Q: What are the two sequences?

A: The target, a tail fiber domain-containing protein from Sphingobacterium, or possibly one domain of it: MTIKSIVIIGAIMGFAHTANAQQIEEKELKVNVQTISQPFAVLNSLEPVTFNFNTEKYKAFELPKSKQYGFTTANASPEVITKQAKIYKTGKNATKAFQYDEVNNENLIPVLVAAIKEQKAEIEALRKELENLKKTAE

The starting design, an 89-residue minibinder: GKKSKKRRRKRKQKFLQKFVEEFKKMQKPRKKLRKNLEQIKEEIKKGSKNKKKRKKMIKFIKEEVQEALTEQNIMTKRFRKEFLREIKK

Q: What does the site look like?

A: The binder's two helices lie along a mostly helical stretch of the target, from Asn105 to Lys134, where leucines and isoleucines alternate with polar residues. The first helix also reaches target Phe40, Leu43, Asn44 and a strand patch around Pro48, Tyr69 and Phe71. All structures here, and all verdicts on binding, come from computation rather than measurement.

Q: With that design as the baseline, what does Phe23→Leu do?

A: Phe23, in the binder's first helix, packs against target Phe40, Leu43, Ala115, Ile116 and Gln119. The variant is expected to be a stronger binder and becomes the baseline. Leucine keeps Phe40, Leu43 and Ile116, while binder Gln72 gains a hydrogen bond to target Gln119. A smaller hydrophobic group may let the helices settle more comfortably.

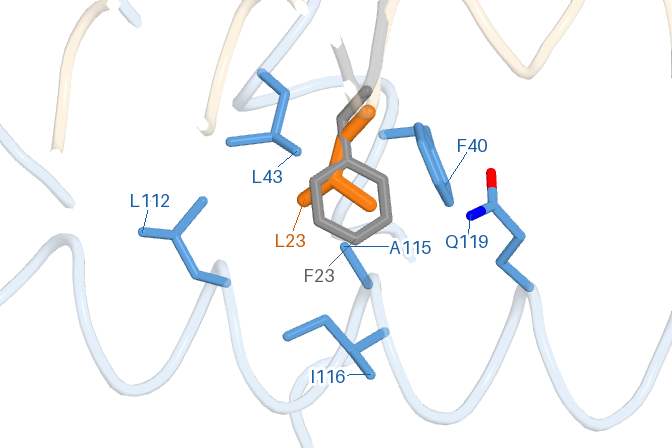
Phe23→Leu, old side chain gray and new orange, with target residues including Phe40, Leu43 and Ile116 in blue. Each close-up shows one of several predicted models, with close polar atoms joined by dashes; the discussion ignores those that don't recur across predictions.

Q: What about Arg9→Lys, Gln13→Ser and Asn73→Glu together?

A: Of these, only Gln13 has steady contacts, touching target Tyr69 and Gly70 and hydrogen-bonding to Asn105 and the Tyr69 backbone. The set is predicted to be tolerated, without gain, so the baseline stays. Serine keeps just the Asn105 bond, suggesting the others are dispensable.

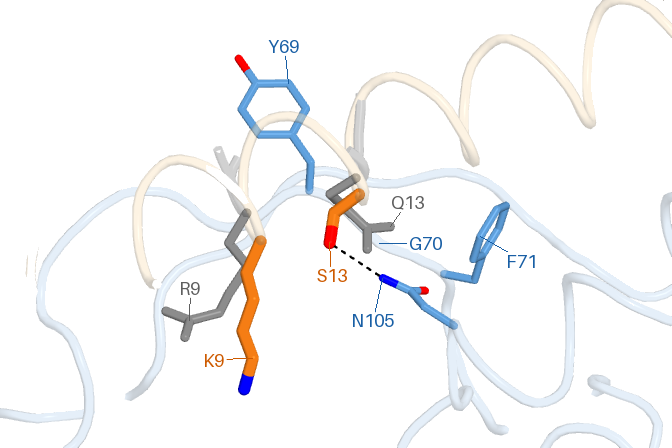
Gln13→Ser and Arg9→Lys, with target Tyr69, Gly70 and Asn105.

Q: And Arg34→Lys, Lys51→Arg and Phe79→Tyr?

A: Arg34 forms salt bridges with target Glu122 and Glu129 and rests on Leu126. In the second helix, Lys51 has no steady partner, while Phe79 covers target Leu112, Val113 and Ile116. The predicted effect is strongly negative. Lys34 loses Glu129, Arg51 grazes Glu138, and Tyr79 leaves its patch, perhaps because a hydroxyl is costly to bury there. Either loss could matter.

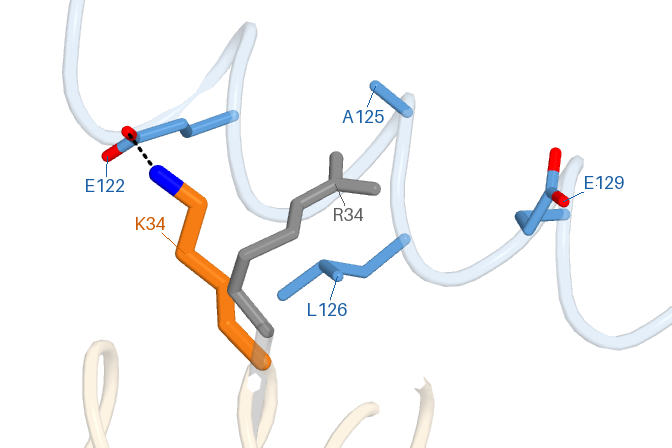
Arg34→Lys, with target Glu122, Leu126 and Glu129.

Q: How does a round of Lys10→Glu, Gln17→Ala and Arg30→Val fare?

A: All lie in the first helix. Lys10 touches target Tyr69, and Arg30 touches Gln119 and Glu122. Gln17 packs on Pro48 and Tyr69 through Phe71, hydrogen-bonding to the Val49 and Gly70 backbone. The combination is predicted to be advantageous and becomes the baseline. Glu10 hydrogen-bonds to target Gln68, Ala17 touches Tyr69, and Val30 meets Ile123. Shorter side chains may seat the helix better, but no single change can take the credit.

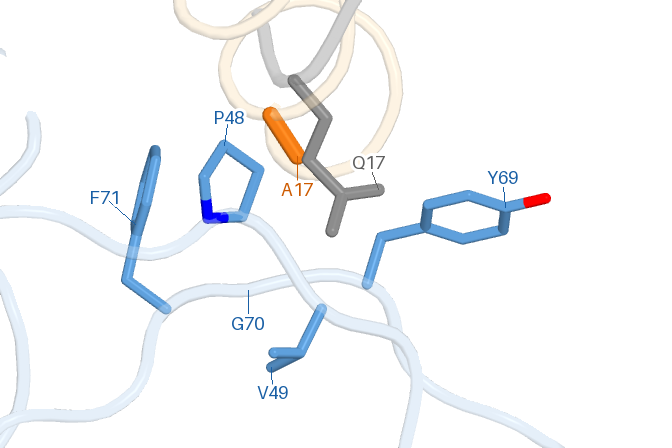
Gln17→Ala, with target Pro48, Val49, Tyr69, Gly70 and Phe71.

Q: What happens with Gln13→Glu, Leu33→Phe and Val65→Ala?

A: Gln13 now hydrogen-bonds only to target Asn105, Leu33 grazes Leu126, and Val65, in the second helix, packs on Leu126 and Arg127. This version is expected to be a weaker binder. Phe33 reaches Leu126, Arg127 and Leu130, but Glu13 loses the hydrogen bond and Ala65 makes only faint contact. Those losses plausibly outweigh the ring's added packing.

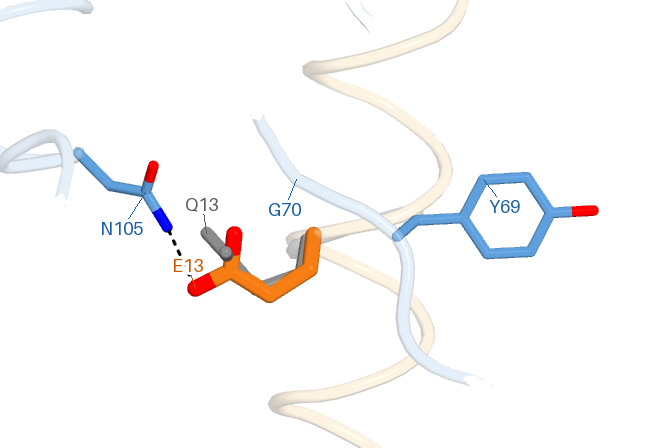
Gln13→Glu, with target Tyr69, Gly70 and Asn105.

Q: What does Val30→Met do alone?

A: Val30 sits against target Ile123. The predicted effect is neutral, and valine stays. Methionine also reaches Gln119 and Glu122, but brushing these polar neighbors apparently adds little.

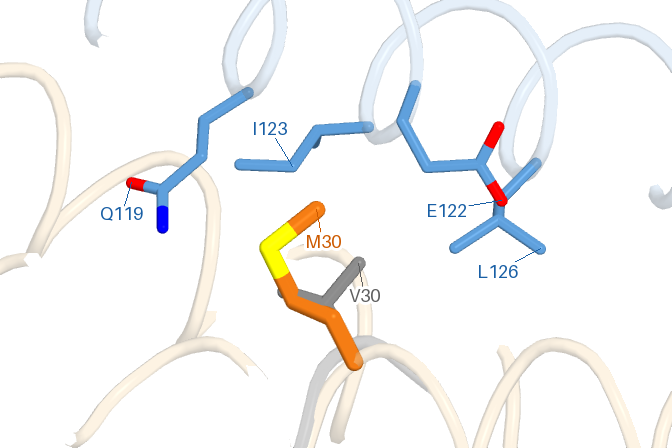
Val30→Met, with target Gln119, Glu122 and Ile123.

Q: And Leu16→Val?

A: Leu16, in the first helix, packs against target Asn105. The change is predicted to be damaging. Valine touches Asn105 and Phe71, but binder Gln13 loses its hydrogen bond to Asn105. Valine branches close to the backbone and favors helices less than leucine, which may disturb this stretch.

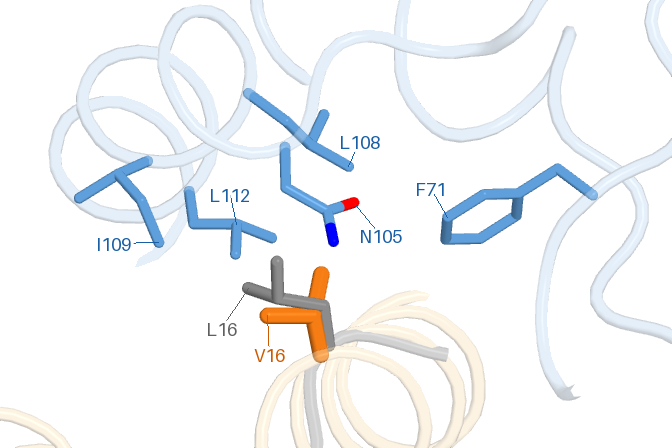
Leu16→Val, with target Phe71, Asn105 and Leu108.

Q: One turn along, what about Val20→Ile?

A: Val20 rests on target Pro48 and Phe71. Here the predicted effect is negative. Isoleucine touches Leu43, Phe71 and Leu112, while the binder loses its contacts from Glu10 to target Gln68 and from Leu23 to target Leu43. The extra carbon may nudge the helix out of place.

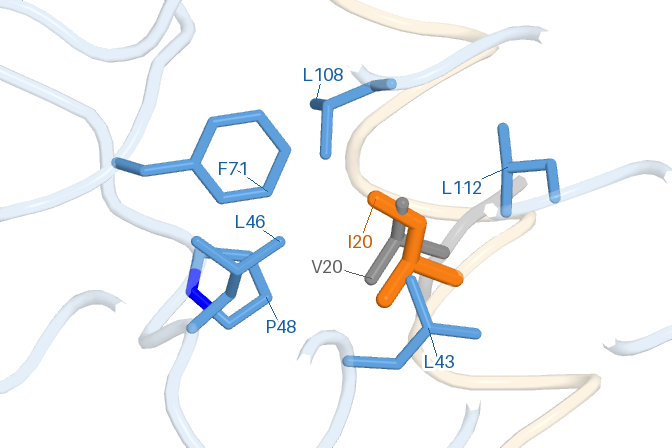
Val20→Ile, with target Leu43, Pro48, Phe71 and Leu112.

Q: How does Ile40→Val compare?

A: Binder Ile40, late in the first helix, packs on target Leu133. Valine is predicted to be tolerated, leaving the baseline as it is. It scarcely reaches Leu133, so that peripheral contact seems to contribute little.

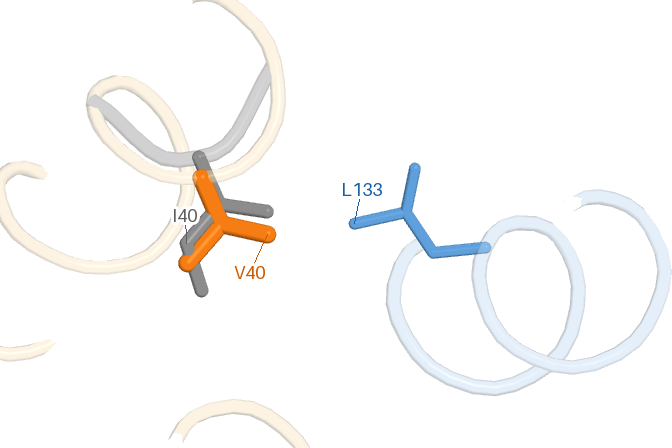
Ile40→Val, with target Leu133.

Q: What comes of Leu23→Arg, Met26→Leu and Phe83→Ile?

A: Leu23 touches target Leu43 and Ile116, Met26 touches Gln119, and Phe83, in the second helix, touches Ile109. The result is expected to be a weaker binder. Leu26 and Ile83 keep those partners. Arg23 keeps Ile116 and hydrogen-bonds to Gln119 but loses Leu43. A charge in this hydrophobic pocket is a likely cost, though it is not isolated.

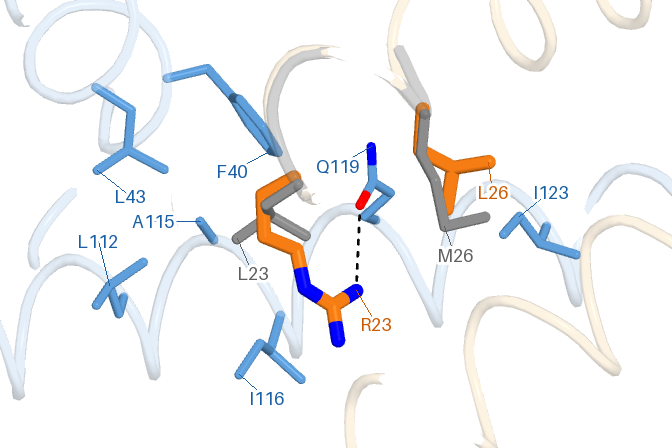
Leu23→Arg and Met26→Leu, with target Leu43, Ile116 and Gln119.

Q: And Val20→Phe with Leu69→Arg and Asn73→Gln?

A: Val20 sits on target Pro48 and Phe71. In the second helix, Leu69 packs on target Ile123 and Glu124, and Asn73 hydrogen-bonds to Lys120. The set is predicted to be severely damaging. Arg69 keeps only Ile123, and Gln73 loses its bond. Phe20 adds Leu43 and Leu46, yet binder residues 10, 17 and 18 lose contact with target Gln68 or Tyr69, as though the ring wedges the helix away.

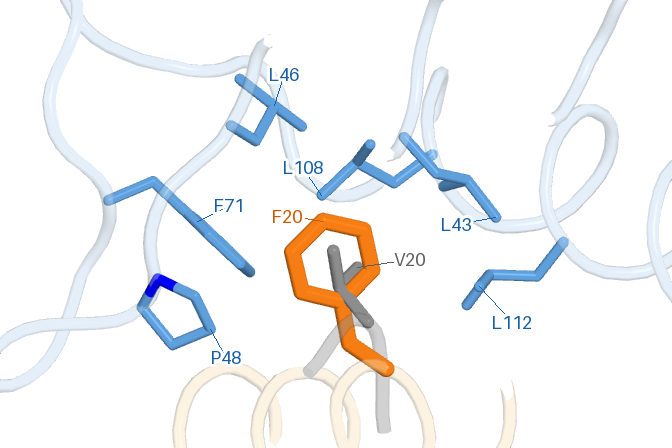
Val20→Phe, with target Leu43, Leu46, Pro48 and Phe71.

Q: What about Glu10→Ser, Val20→Leu and Leu69→Glu?

A: Glu10 hydrogen-bonds to target Gln68, and Val20 and Leu69 have the partners just described. This design is expected to be a much weaker binder. Ser10 has no steady contact, Glu69 gains a salt bridge to target Arg127, and Leu20 adds Leu43 and Leu46. Crowding at position 20 again fits, although the accompanying changes may share the blame.

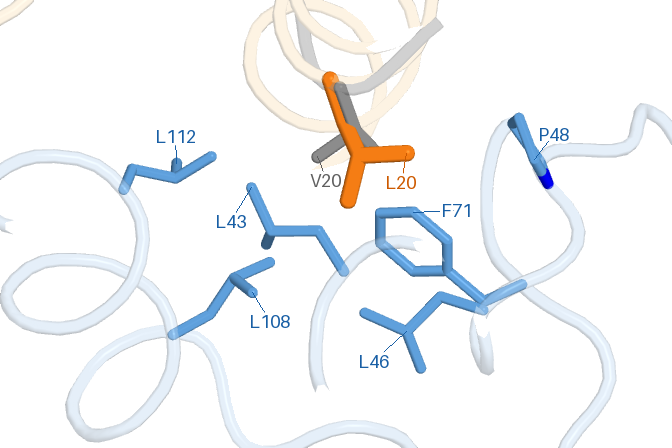
Val20→Leu, with target Leu43, Leu46, Pro48 and Phe71.

Q: How do Lys24→Arg, Glu38→Ile and Phe79→Tyr fare?

A: Lys24 packs on target Leu43 and Asn44 and hydrogen-bonds to the Leu46 backbone. Glu38 sits near the like-charged target Glu129, and Phe79 covers Leu112, Val113 and Ile116. The predicted effect is negative. Arg24 adds a salt bridge to target Glu47 and Ile38 removes the repulsion, but Tyr79 again abandons its patch, making it the leading suspect.

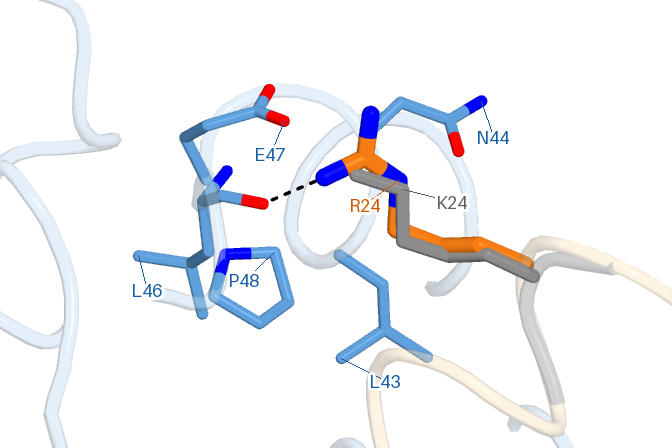
Lys24→Arg, with target Leu43, Asn44, Leu46 and Glu47.

Q: What does Leu69→Ala do by itself?

A: Binder Leu69 lies against target Ile123 and Glu124. Alanine is predicted to be tolerated, with no advantage, and is not kept. It only skims Ile123, so leucine's packing seems dispensable. That does not show whether the earlier charged replacements are harmless.

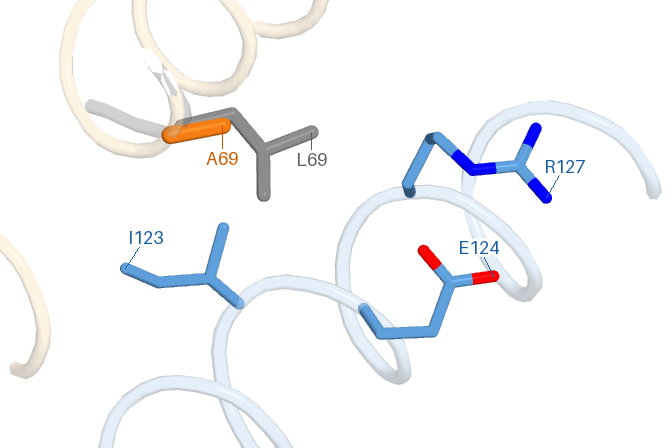
Leu69→Ala, with target Ile123, Glu124 and Arg127.

Q: And Val20→Thr?

A: Starting again from valine on target Pro48 and Phe71, the variant is expected to bind about as well, and the baseline holds. Threonine keeps Phe71 but not Pro48. It is close to valine in shape, which suggests that size matters more here than strict hydrophobicity.

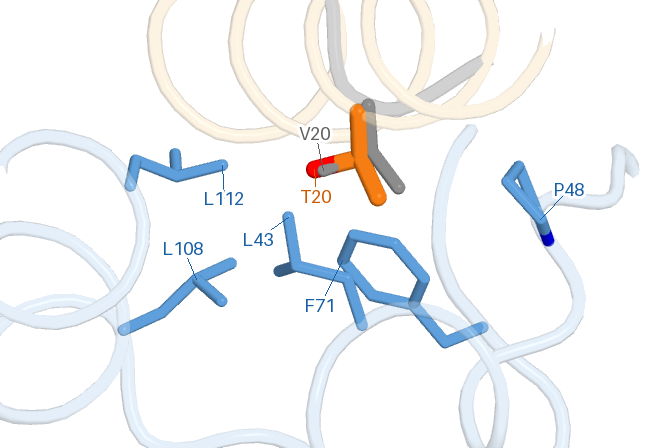
Val20→Thr, with target Pro48 and Phe71.

Q: What about Leu33→Phe on its own?

A: Leu33 makes only glancing contact with target Leu126. The predicted effect is neutral, so leucine remains. The ring packs on Leu126 without evident benefit. This points to Gln13→Glu or Val65→Ala as the likelier cost in the earlier combined round.

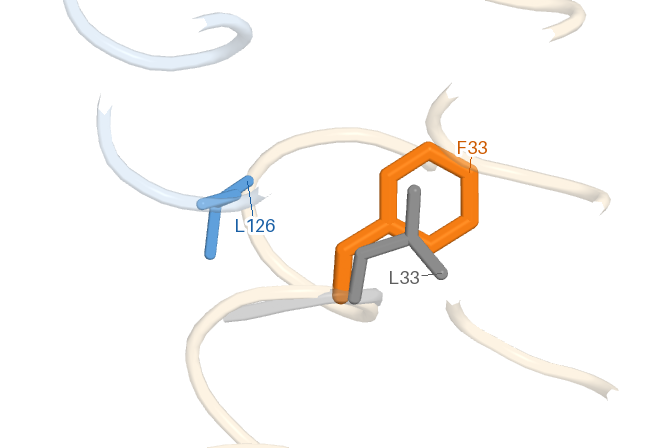
Leu33→Phe, with target Leu126.

Q: How does the round with Glu21→Ile, Lys53→Glu and Ile58→Leu go?

A: Glu21, in the first helix, touches target Pro48. In the second, Lys53 has no steady partner and Ile58 packs on target Leu130. The trio is predicted to be tolerated but does not displace the baseline. Ile21 keeps Pro48, Glu53 stays free, and Leu58 shifts to Leu133 and Lys134, apparently an even trade.

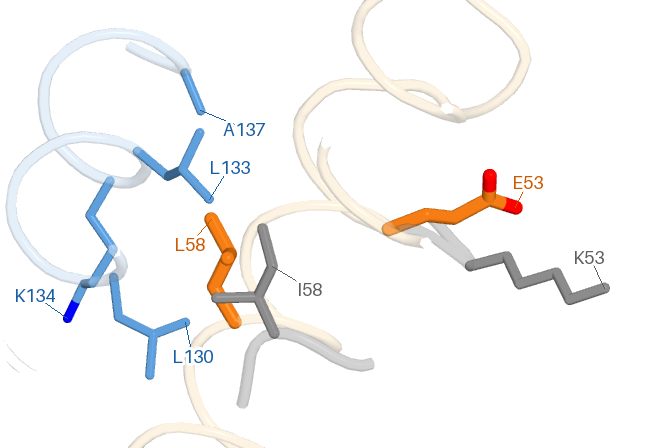
Ile58→Leu and Lys53→Glu, with target Leu130, Leu133 and Lys134.

Q: Which design is best overall?

A: The one carrying Lys10→Glu, Gln17→Ala, Phe23→Leu and Arg30→Val. It is expected to be a much stronger binder than the start, and its interface is modelled with confidence.

Its sequence: GKKSKKRRRERKQKFLAKFVEELKKMQKPVKKLRKNLEQIKEEIKKGSKNKKKRKKMIKFIKEEVQEALTEQNIMTKRFRKEFLREIKK

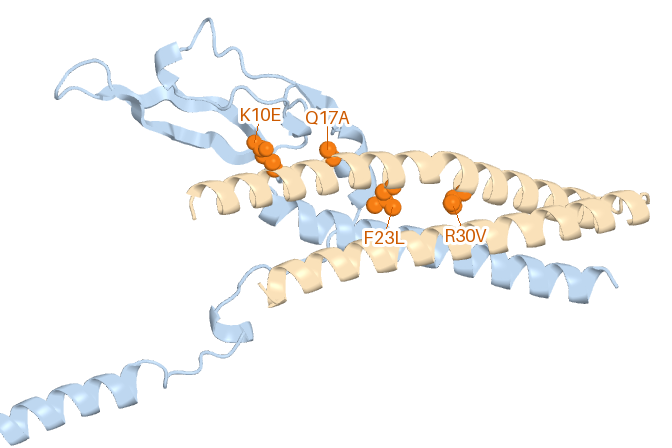
The whole final complex, target pale blue and binder pale orange, with side chains that differ from the start as orange spheres.

Q: What does this target want from a binder?

A: The predictions favor well-fitted side chains over additional contacts. Single changes support leucine over phenylalanine at binder position 23, against target Leu43 and Ile116; leucine over valine at 16, beside target Asn105; and something valine-sized at 20, against target Phe71.

Combined changes give less certain support to Phe79 on target Leu112, Val113 and Ile116, Arg34 between target Glu122 and Glu129, and Val65 against target Leu126 and Arg127. They also favor Glu10, Ala17 and Val30 as a group, and a neutral hydrogen-bonding residue at 13. Binder positions 30, 33, 40 and 69 each accept some change in size.

Above all, the predictions argue against extra bulk at 20 and, more tentatively, against tyrosine at 79 or a charge at 23.